The site on this target, a DUF5751 domain-containing protein from Stygiolobus, poses a mixed chemical problem. Greasy side chains lie between charged residues on a helix and exposed backbone on a strand, so an antibody must cover nonpolar surface without leaving polar groups unpartnered. All structures and binding effects here were computed, not measured.

Target sequence: MKALLVLVAMKDENLEKTFRKVFADVRSSGSKKAFINVISEQPFHKVVDYIREPMLDNIDIGYELFLWKRDDIAKVVEENSKKEFDGVLLYCDSENRVLIEKLFSQLPNNIRANLLKDNCRNPSV

Starting antibody Fv: VH: EVQLVESGGGLVQPGGSLRLSCAASEITSSRYLMRWVRQAPGKGLEWVSDILNPVNTFYADSVKGRFSISRDNSKNTMYLQMSDLRAEDTAVYYCARTNFGRGLSTDVWGQGTTVTVSS VL: DIQMTQSPASLSASVGDRVTISCQASQDVGKYLNWYQHKPGRAPKLLIFDASRLYTGVPSRFSGSGSGTHFTLTISSLQPEDIATYYCLQDFLIPSTFGGGTKVEIK

Computed backbone of the complex, before any changes:
């Protein structure tokens, strides 16, 4: 595997736990790179504070971080349609399930065909 | 050890344009928020712009619509395209790196490049 | 926008004196407050991050305290090389904002 697309839409208090799961799943996939997209209405630096420790513990993984608002779905699709992915990982809570499903459905078929994990059906929180 | 070097400053007339460059000695990844900070003569430090990636860019209200930040990770270089320059844009411009792992702290700075906007 | 008010704007002190600089935020910034030293013709230098954490290589005479809206930078024994302007910076909300600076001089 060369690169993973990761989509995250979670309440703030669950972001740290979710990112630890993301990095565990990236490692188990054998991928060396992940494009991590976080959809949140929170201030940028507050989001970063929640994910900082998981990111520090996983600096050996080649990740790129993208921060989006809920109104940015078209931009998320456009940005990620420029890239090739060998897998897609989804993480959301119940409040954000419809958002992630809508976003995923708008991705090109070649990306959608590579869904590896859907953690929106049974969110740990 | 990363080092940042700014270039592209100079004298320009009001309404003119300049492009500043910030060259890094090591690979700049999207894990580093890159930053422009300026200091006008006799004034304090002022945040100008941040970039995480091409779609996560942020600007001070004083420069929105006139300045554009970009980065080319293949060249380890960040840019600040300045347009419609005004006298109040006269300053030393510093590029800087913000490390997520150090409390989102701006820990590496360049030496600065001077922009002078005058008739 | 979050406004950062530093005081004093300037001070003079003797070598060996304890110096305290304060920074007030217009709203709660949690711990997202950094302190910088800036000397003319030089790049700014990070001293303190996360309100109270000493940056690598910074002398232990520098310390920071506070959270929320009120923060201090302390120099326990002022040295000649500490002549500079000191800035606080909040990095909680965009736009990130600096305090107005505190110029420190030796008597």
């Amino acid at each position: 595997m060369k690169a993973l697309l990761v989509l995250v839409a979670m309440k703030d208090e669950n972001l740290e736990k979710t990112f630890r799961k993301v990095f565990a799943d990236v490692r188990s996939s054998g991928s060396k790179k992940a494009f991590i997209n976080v959809i949140s209405e929170q201030p940028f630096h507050k989001v970063v504070d929640y994910i900082r420790e998981p990111m520090l513990d996983n600096i050996d993984i080649g990740y790129e971080l993208f921060l989006w608002k809920r109104d940015d779905i078209a931009k998320v699709v456009e940005e990620n349609s420029k890239k090739e992915f060998d897998g897609v990982l989804l993480y959301c809570d119940s409040e954000n399930r419809v958002l992630i499903e809508k976003l995923f459905s708008q991705l090109p078929n070649n990306i959608r065909a590579n869904l590896l994990k859907d953690n929106c059906r049974n969110p740990s929180v | 050890e990363v080092q940042l070097v700014e270039s592209g400053g100079g004298l320009v007339q009001p309404g003119g344009s300049l492009r500043l460059s910030c060259a890094a000695s090591e690979i700049t990844s999207s894990r580093y928020l890159m930053r422009w900070v300026r200091q006008a003569p006799g004034k304090g430090l002022e945040w100008v712009s941040d970039i995480l990636n091409p779609v996560n860019t942020f600007y001070a209200d004083s420069v929105k619509g006139r300045f554009s930040i970009s980065r080319d990770n293949s060249k380890n270089t960040m840019y600040l395209q300045m347009s419609d320059l005004r006298a109040e844009d006269t300053a030393v411009y510093y590029c800087a790196r913000t490390n997520f792992g150090r409390g989102l702290s701006t820990d590496v700075w360049g030496q600065g490049t001077t922009v002078t906007v005058s008739s | 926008d979050i406004q950062m008010t530093q005081s004093p704007a300037s001070l003079s002190a003797s070598v060996g004196d304890r110096v305290t600089i304060s920074c007030q935020a217009s709203q709660d910034v949690g711990k997202y407050l950094n302190w910088y030293q800036h000397k003319p013709g030089r790049a700014p230098k990070l001293l303190i991050f996360d309100a109270s954490r000493l940056y690598t290589g910074v002398p232990s005479r520098f310390s920071g305290s506070g959270s929320g809206t009120h923060f201090t930078l302390t120099i326990s024994s002022l040295q000649p090389e500490d002549i500079a302007t000191y800035y606080c910076l909040q990095d909680f909300l965009i736009p990130s904002t600096f305090g107005g600076g505190t110029k420190v001089e030796i008597k």

Antibody residues are marked HC (heavy chain) or LC (light chain), and unmarked residues belong to the target. Numbering is sequential along each chain.

## Variant 1: HC 53 and LC 32

In HC Asn53Trp + LC Tyr32Arg, the original asparagine had hydrogen-bonded to the Leu65 backbone and touched Phe66, while the tyrosine had hydrogen-bonded to Asp49. Predicted affinity fell. No reliable pose emerged, perhaps because tryptophan could not reproduce the backbone bond, or because arginine brought positive charge near Arg52.

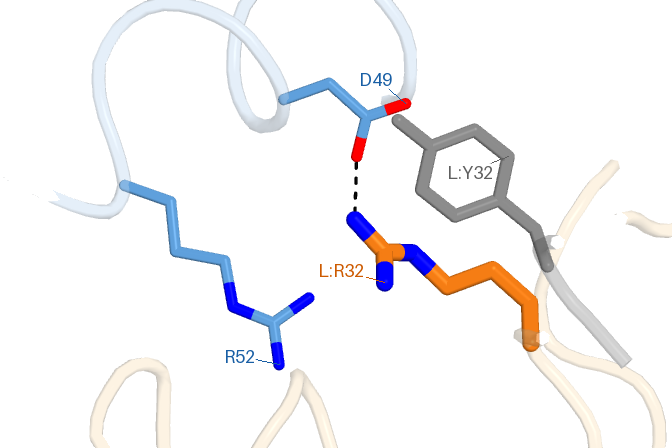
LC Tyr32Arg near Asp49 and Arg52, with the old side chain gray, the new one orange and target residues blue. Here and below, any dashes link polar atoms that lie close in one sampled model; the text counts only contacts that most of the models share.

## Variant 2: HC 53, HC 100 and LC 93

HC Asn53Gly + HC Phe100Ile + LC Leu93Ile replaced the same asparagine, a ring packed against Phe44, Val48, Met55 and Leu65, and a leucine resting on Pro43. The starting design remained the better predicted binder. The variant's placement was uncertain, though glycine has no side chain to offer the strand, and isoleucine may have fitted the ring's space poorly.

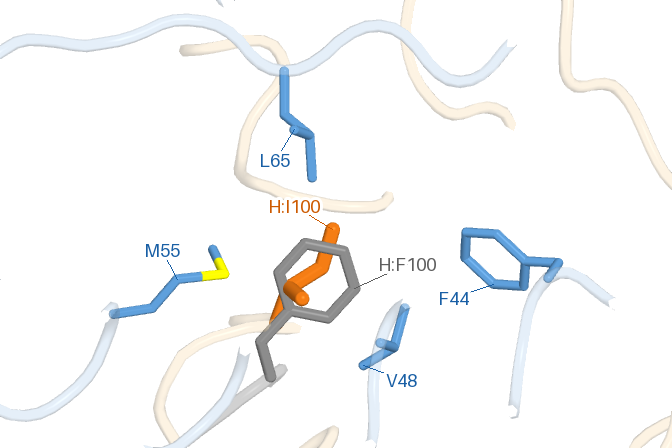
HC Phe100Ile among Phe44, Val48, Met55 and Leu65.

## Variant 3: HC 30, 31 and 100

HC Ser30Ile + HC Arg31Gly + HC Phe100Val changed that ring along with two residues that hydrogen-bonded to the backbones of Leu65 and Ile59, respectively. The modelled interface was plausibly less stable. Without a dependable pose, lost hydrogen bonds and valine's short reach are only candidate explanations.

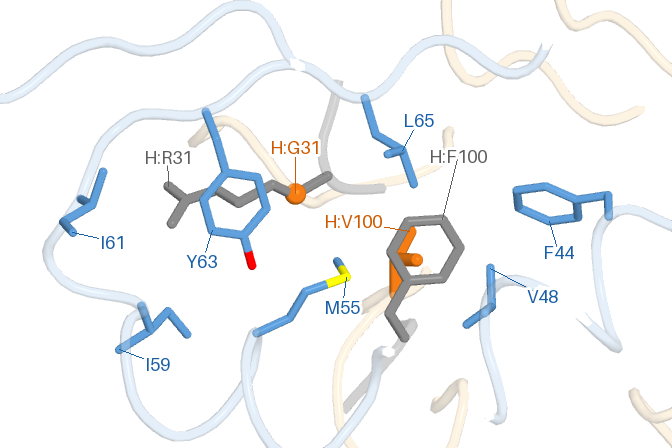
HC Phe100Val and HC Arg31Gly with Phe44, Val48, Met55, Ile59, Tyr63 and Leu65.

## Variant 4: HC 102 and LC 31

HC Arg102Glu + LC Lys31Arg altered an arginine with no lasting target contact and a lysine that formed a salt bridge with Asp49, close to the like-charged Arg52. Predicted affinity held steady, and the starting design was kept. Neither new residue engaged the target consistently, suggesting that the salt bridge was worth little beside a repelling charge.

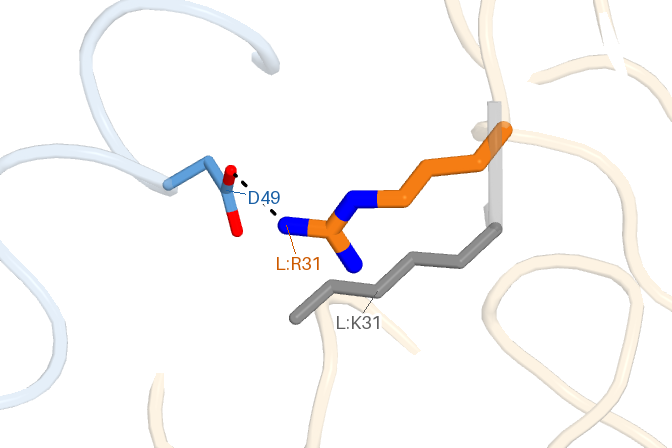
LC Lys31Arg beside Asp49.

## Variant 5: HC 33 and LC 92

Before HC Leu33Asp + LC Phe92Ile, the leucine lay against Phe44 and the phenylalanine grazed Pro43, His45 and Lys46. Of the two designs, the original was predicted to bind better. The variant could not be placed reliably, but burying a carboxylate against an aromatic ring would probably be costly.

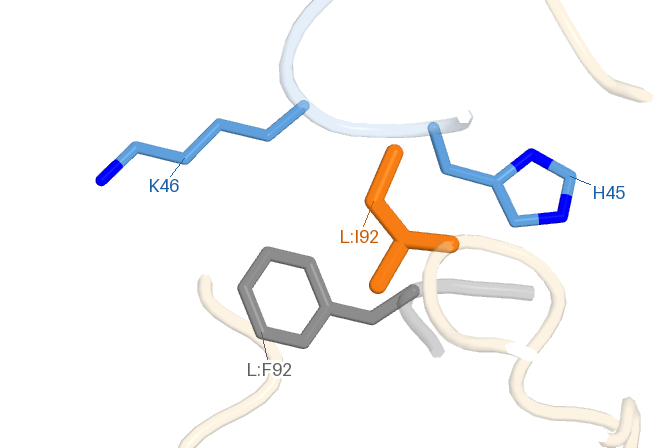
LC Phe92Ile near His45 and Lys46, laid onto the earlier design's pose.

## Variant 6: HC 33 and 55

HC Leu33Asn + HC Val55Leu revisited that leucine and lengthened a valine touching Phe66 and Trp68. The computed interface was plausibly far less stable. Its geometry was unresolved. Both polar replacements at HC 33 may have suited Phe44 poorly, although crowding at HC 55 could also have mattered.

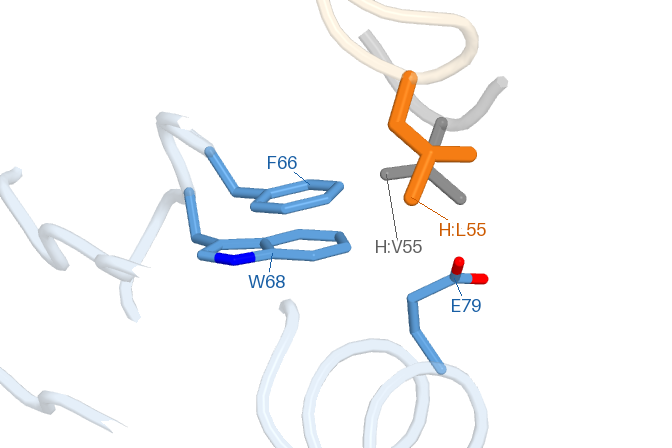
HC Val55Leu with Phe66, Trp68 and Glu79.

## Variant 7: HC 52 and LC 91

HC Leu52Tyr + LC Asp91Val replaced a leucine nestled among Phe44, Leu65 and Leu67, and an aspartate that touched His45 and hydrogen-bonded to it through its own backbone. Expected affinity dropped. No convincing pose was found, and tyrosine may simply have been too bulky for that recess.

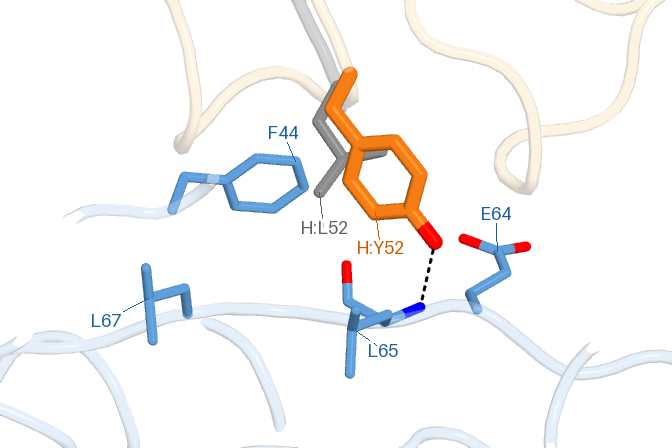
HC Leu52Tyr with Phe44, Glu64, Leu65 and Leu67.

## Variant 8: HC 102 and LC 91

HC Arg102Pro + LC Asp91Glu changed the unengaged arginine and the aspartate at His45. Neither the variant nor the starting design was the better predicted binder, so the latter stayed. Proline brushed Arg52, while glutamate still packed against His45 without the backbone bond, apparently a conservative enough exchange.

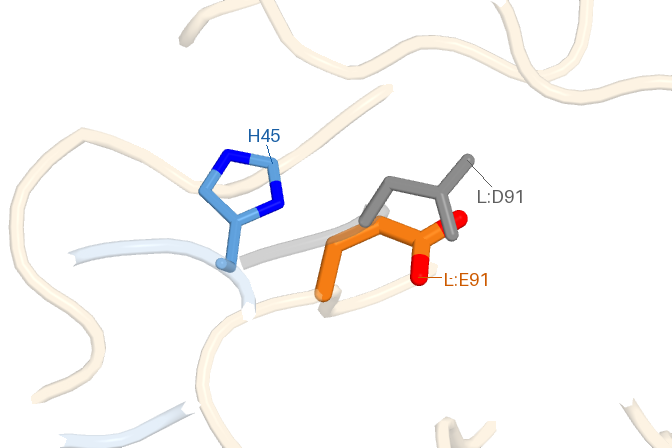
LC Asp91Glu beside His45.

## Variant 9: HC 53 and 100

HC Asn53Ile + HC Phe100Gln replaced the strand-binding asparagine and the ring on the nonpolar patch. The modelled interface was plausibly much less stable. No trustworthy pose resulted, but the chemistry looked reversed: a hydrocarbon faced polar backbone, and an amide faced greasy side chains.

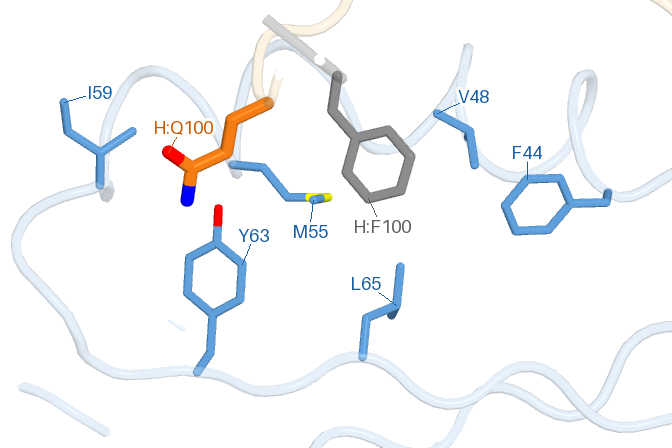
HC Phe100Gln with Phe44, Val48, Met55, Ile59, Tyr63 and Leu65, laid onto the earlier design's pose.

## Variant 10: LC 55 and 94

LC Tyr55His + LC Ile94Tyr changed a tyrosine with no persistent contact and an isoleucine that only skimmed His45. Predicted affinity rose, and both substitutions were carried forward. LC Tyr94 packed against Phe44 and His45, and HC Arg31 gained packing with Ile59. Since LC His55 made no steady contact, the new aromatic packing is the likelier cause, though it was not tested alone.

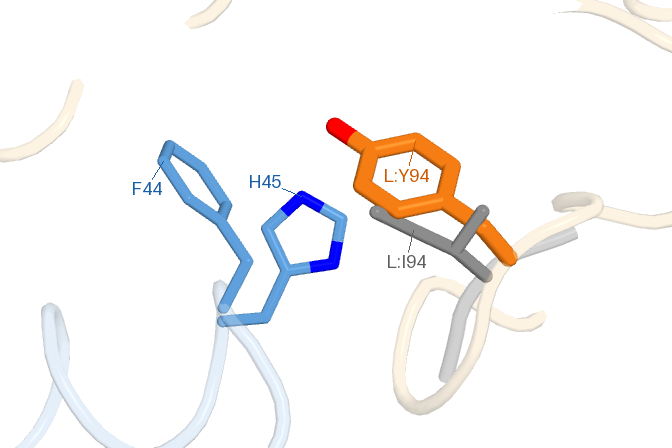
LC Ile94Tyr with Phe44 and His45.

## Variant 11: HC 101 and LC 53

In HC Gly101Arg + LC Arg53His, the glycine had only just reached Leu56, and the old arginine had sat near the like-charged Arg52. Neither this variant nor the best design so far had a predicted edge, and the substitutions were dropped. HC Arg101 packed on Leu56, the LC repulsion vanished, and the HC Phe100 backbone bonded to Arg52. These contacts do not explain the tie.

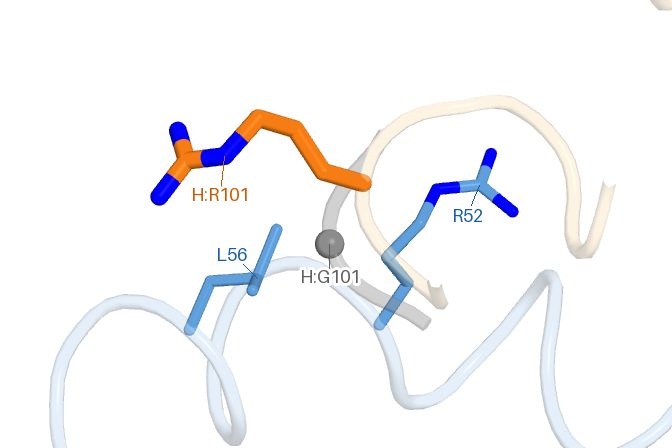
HC Gly101Arg near Arg52 and Leu56.

## Variant 12: HC 101 and LC 92

HC Gly101Leu + LC Phe92Leu replaced the same glycine and a phenylalanine now resting on Pro43. The computed interface was plausibly more stable, making this the best design so far.

HC Leu101 covered Met55 and Leu56, and its backbone joined that of HC Phe100 in bonding to Arg52. LC Leu92 touched both Pro43 and Lys46, and HC Val55 reached Glu79. Some packing on Phe44, Tyr63 and Leu65 was lost. Leucine at HC 101 probably suited its nonpolar neighbours better than arginine had, though either substitution could have contributed.

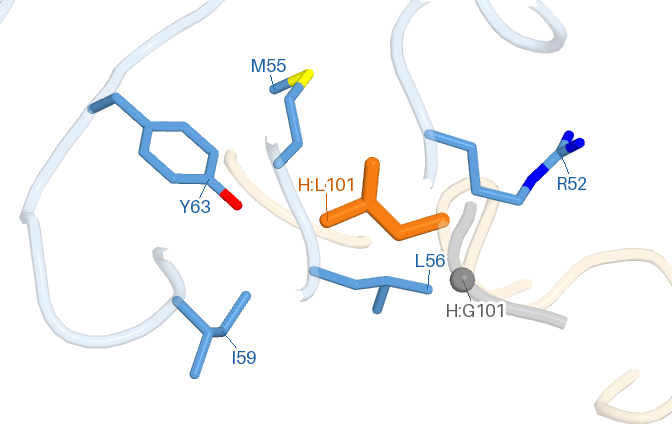
HC Gly101Leu with Arg52, Met55, Leu56, Ile59 and Tyr63.

## Variant 13: HC 100, HC 102 and LC 91

Next came HC Phe100Leu + HC Arg102Lys + LC Asp91Glu. By now the ring touched Val48 and Leu65, the arginine lay on Leu56, and the aspartate's backbone bonded to His45. Predicted affinity increased, and all three substitutions were kept.

HC Leu100 packed on Phe44 and Val48 and retained its backbone bond to Arg52, while HC Leu101 lost its own. HC Lys102 only brushed Arg52, and LC Glu91 added packing to the His45 bond. HC Leu33 and LC Tyr94 also regained Phe44. Unlike isoleucine, valine or glutamine, leucine is both nonpolar and unbranched near the backbone, which may have let residues close around Phe44. Its contribution was not isolated.

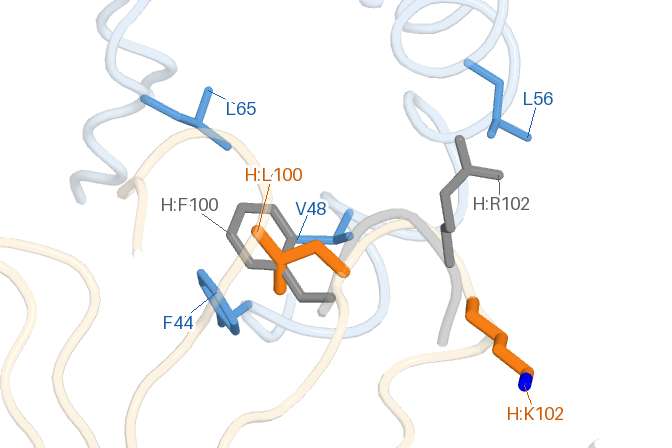
HC Phe100Leu and HC Arg102Lys with Phe44, Val48, Leu56 and Leu65.

## Variant 14: HC 30 and 31

HC Ser30Gly + HC Arg31Leu replaced residues then touching Tyr63 and Ile59, respectively. The best design so far remained the better predicted binder. Leucine reached both target residues, but glycine held no contact and may have loosened the loop.

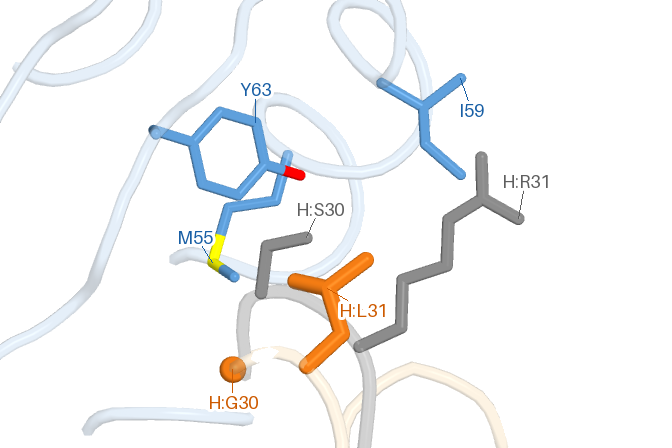
HC Arg31Leu and HC Ser30Gly with Met55, Ile59 and Tyr63.

## Variant 15: HC 103 and LC 30

HC Gly103Ile + LC Gly30Glu added side chains where one glycine grazed Arg52 and the other had no regular partner. The modelled interface was plausibly as stable as before, and neither was adopted. Isoleucine still only grazed Arg52. Glutamate formed a salt bridge with Lys46, perhaps too exposed to water to add much.

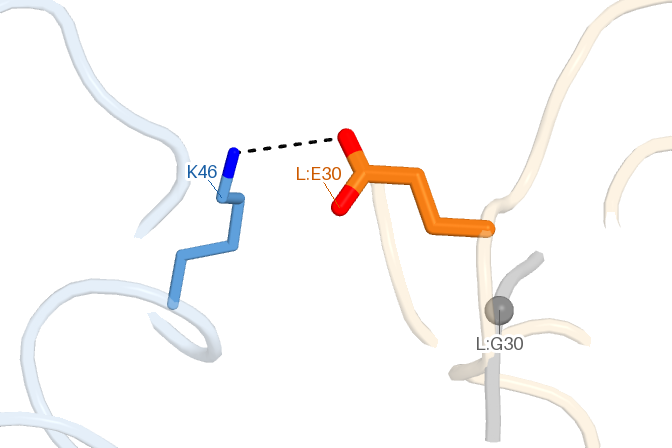
LC Gly30Glu beside Lys46.

## Variant 16: HC 31 and LC 30

HC Arg31Leu + LC Gly30Glu again changed the arginine on Ile59 and the unpartnered glycine. Predicted affinity was about unchanged, so the best design so far stood. Leucine met Tyr63 and Leu65, the Lys46 salt bridge returned, and HC Leu104 lost Val48. Leucine's apparent tolerance here suggests that HC Ser30Gly was the liability in variant 14.

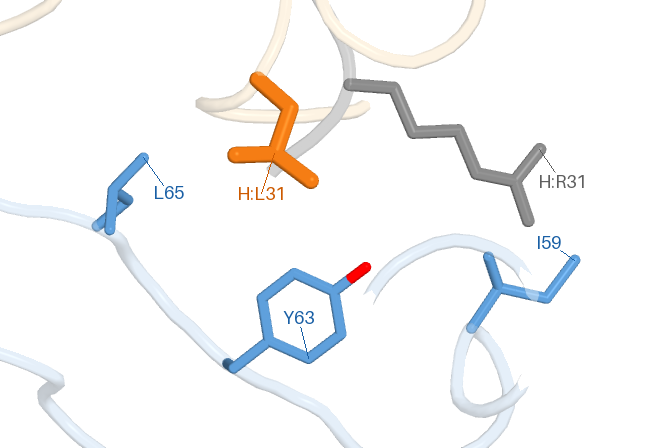
HC Arg31Leu with Ile59, Tyr63 and Leu65.

## What the target wants

The best design overall was variant 13, predicted to bind far better than the start, with a confidently modelled interface. It carried HC Phe100Leu + HC Gly101Leu + HC Arg102Lys + LC Tyr55His + LC Asp91Glu + LC Phe92Leu + LC Ile94Tyr.

Final sequence: VH: EVQLVESGGGLVQPGGSLRLSCAASEITSSRYLMRWVRQAPGKGLEWVSDILNPVNTFYADSVKGRFSISRDNSKNTMYLQMSDLRAEDTAVYYCARTNLLKGLSTDVWGQGTTVTVSS VL: DIQMTQSPASLSASVGDRVTISCQASQDVGKYLNWYQHKPGRAPKLLIFDASRLHTGVPSRFSGSGSGTHFTLTISSLQPEDIATYYCLQELLYPSTFGGGTKVEIK

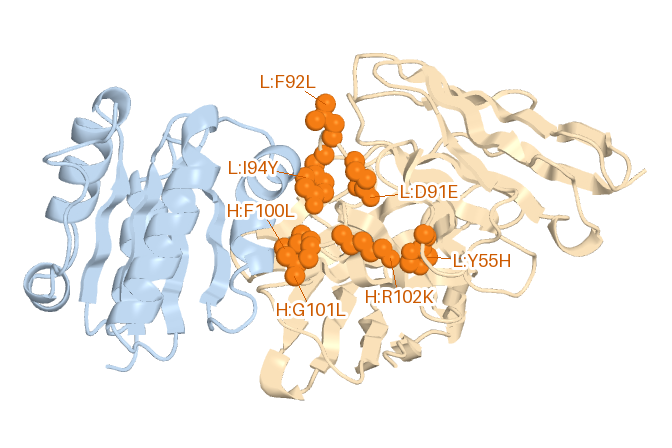
The final complex, with the target pale blue, the binder pale orange and side chains differing from the start as orange spheres.

The predictions favor nonpolar cover for Phe44, Val48, Met55 and Leu56, supplied by leucines at HC 33, 52, 100, 101 and 104, with tyrosine at LC 94 spanning Phe44 and His45. They favor asparagines at HC 53 and 56 for the Leu65 and Leu67 backbone, valine at HC 55 against Phe66 and Trp68, and LC Tyr32 as a hydrogen-bond partner for Asp49. Salt bridges to Lys46 and Asp49 appeared to matter little.

Because substitutions always came in groups, the warnings are inferences: avoid polar side chains at HC 33 and 100, isoleucine or valine at HC 100, extra bulk at HC 52, glycine at HC 30, and loss of the HC 53 amide.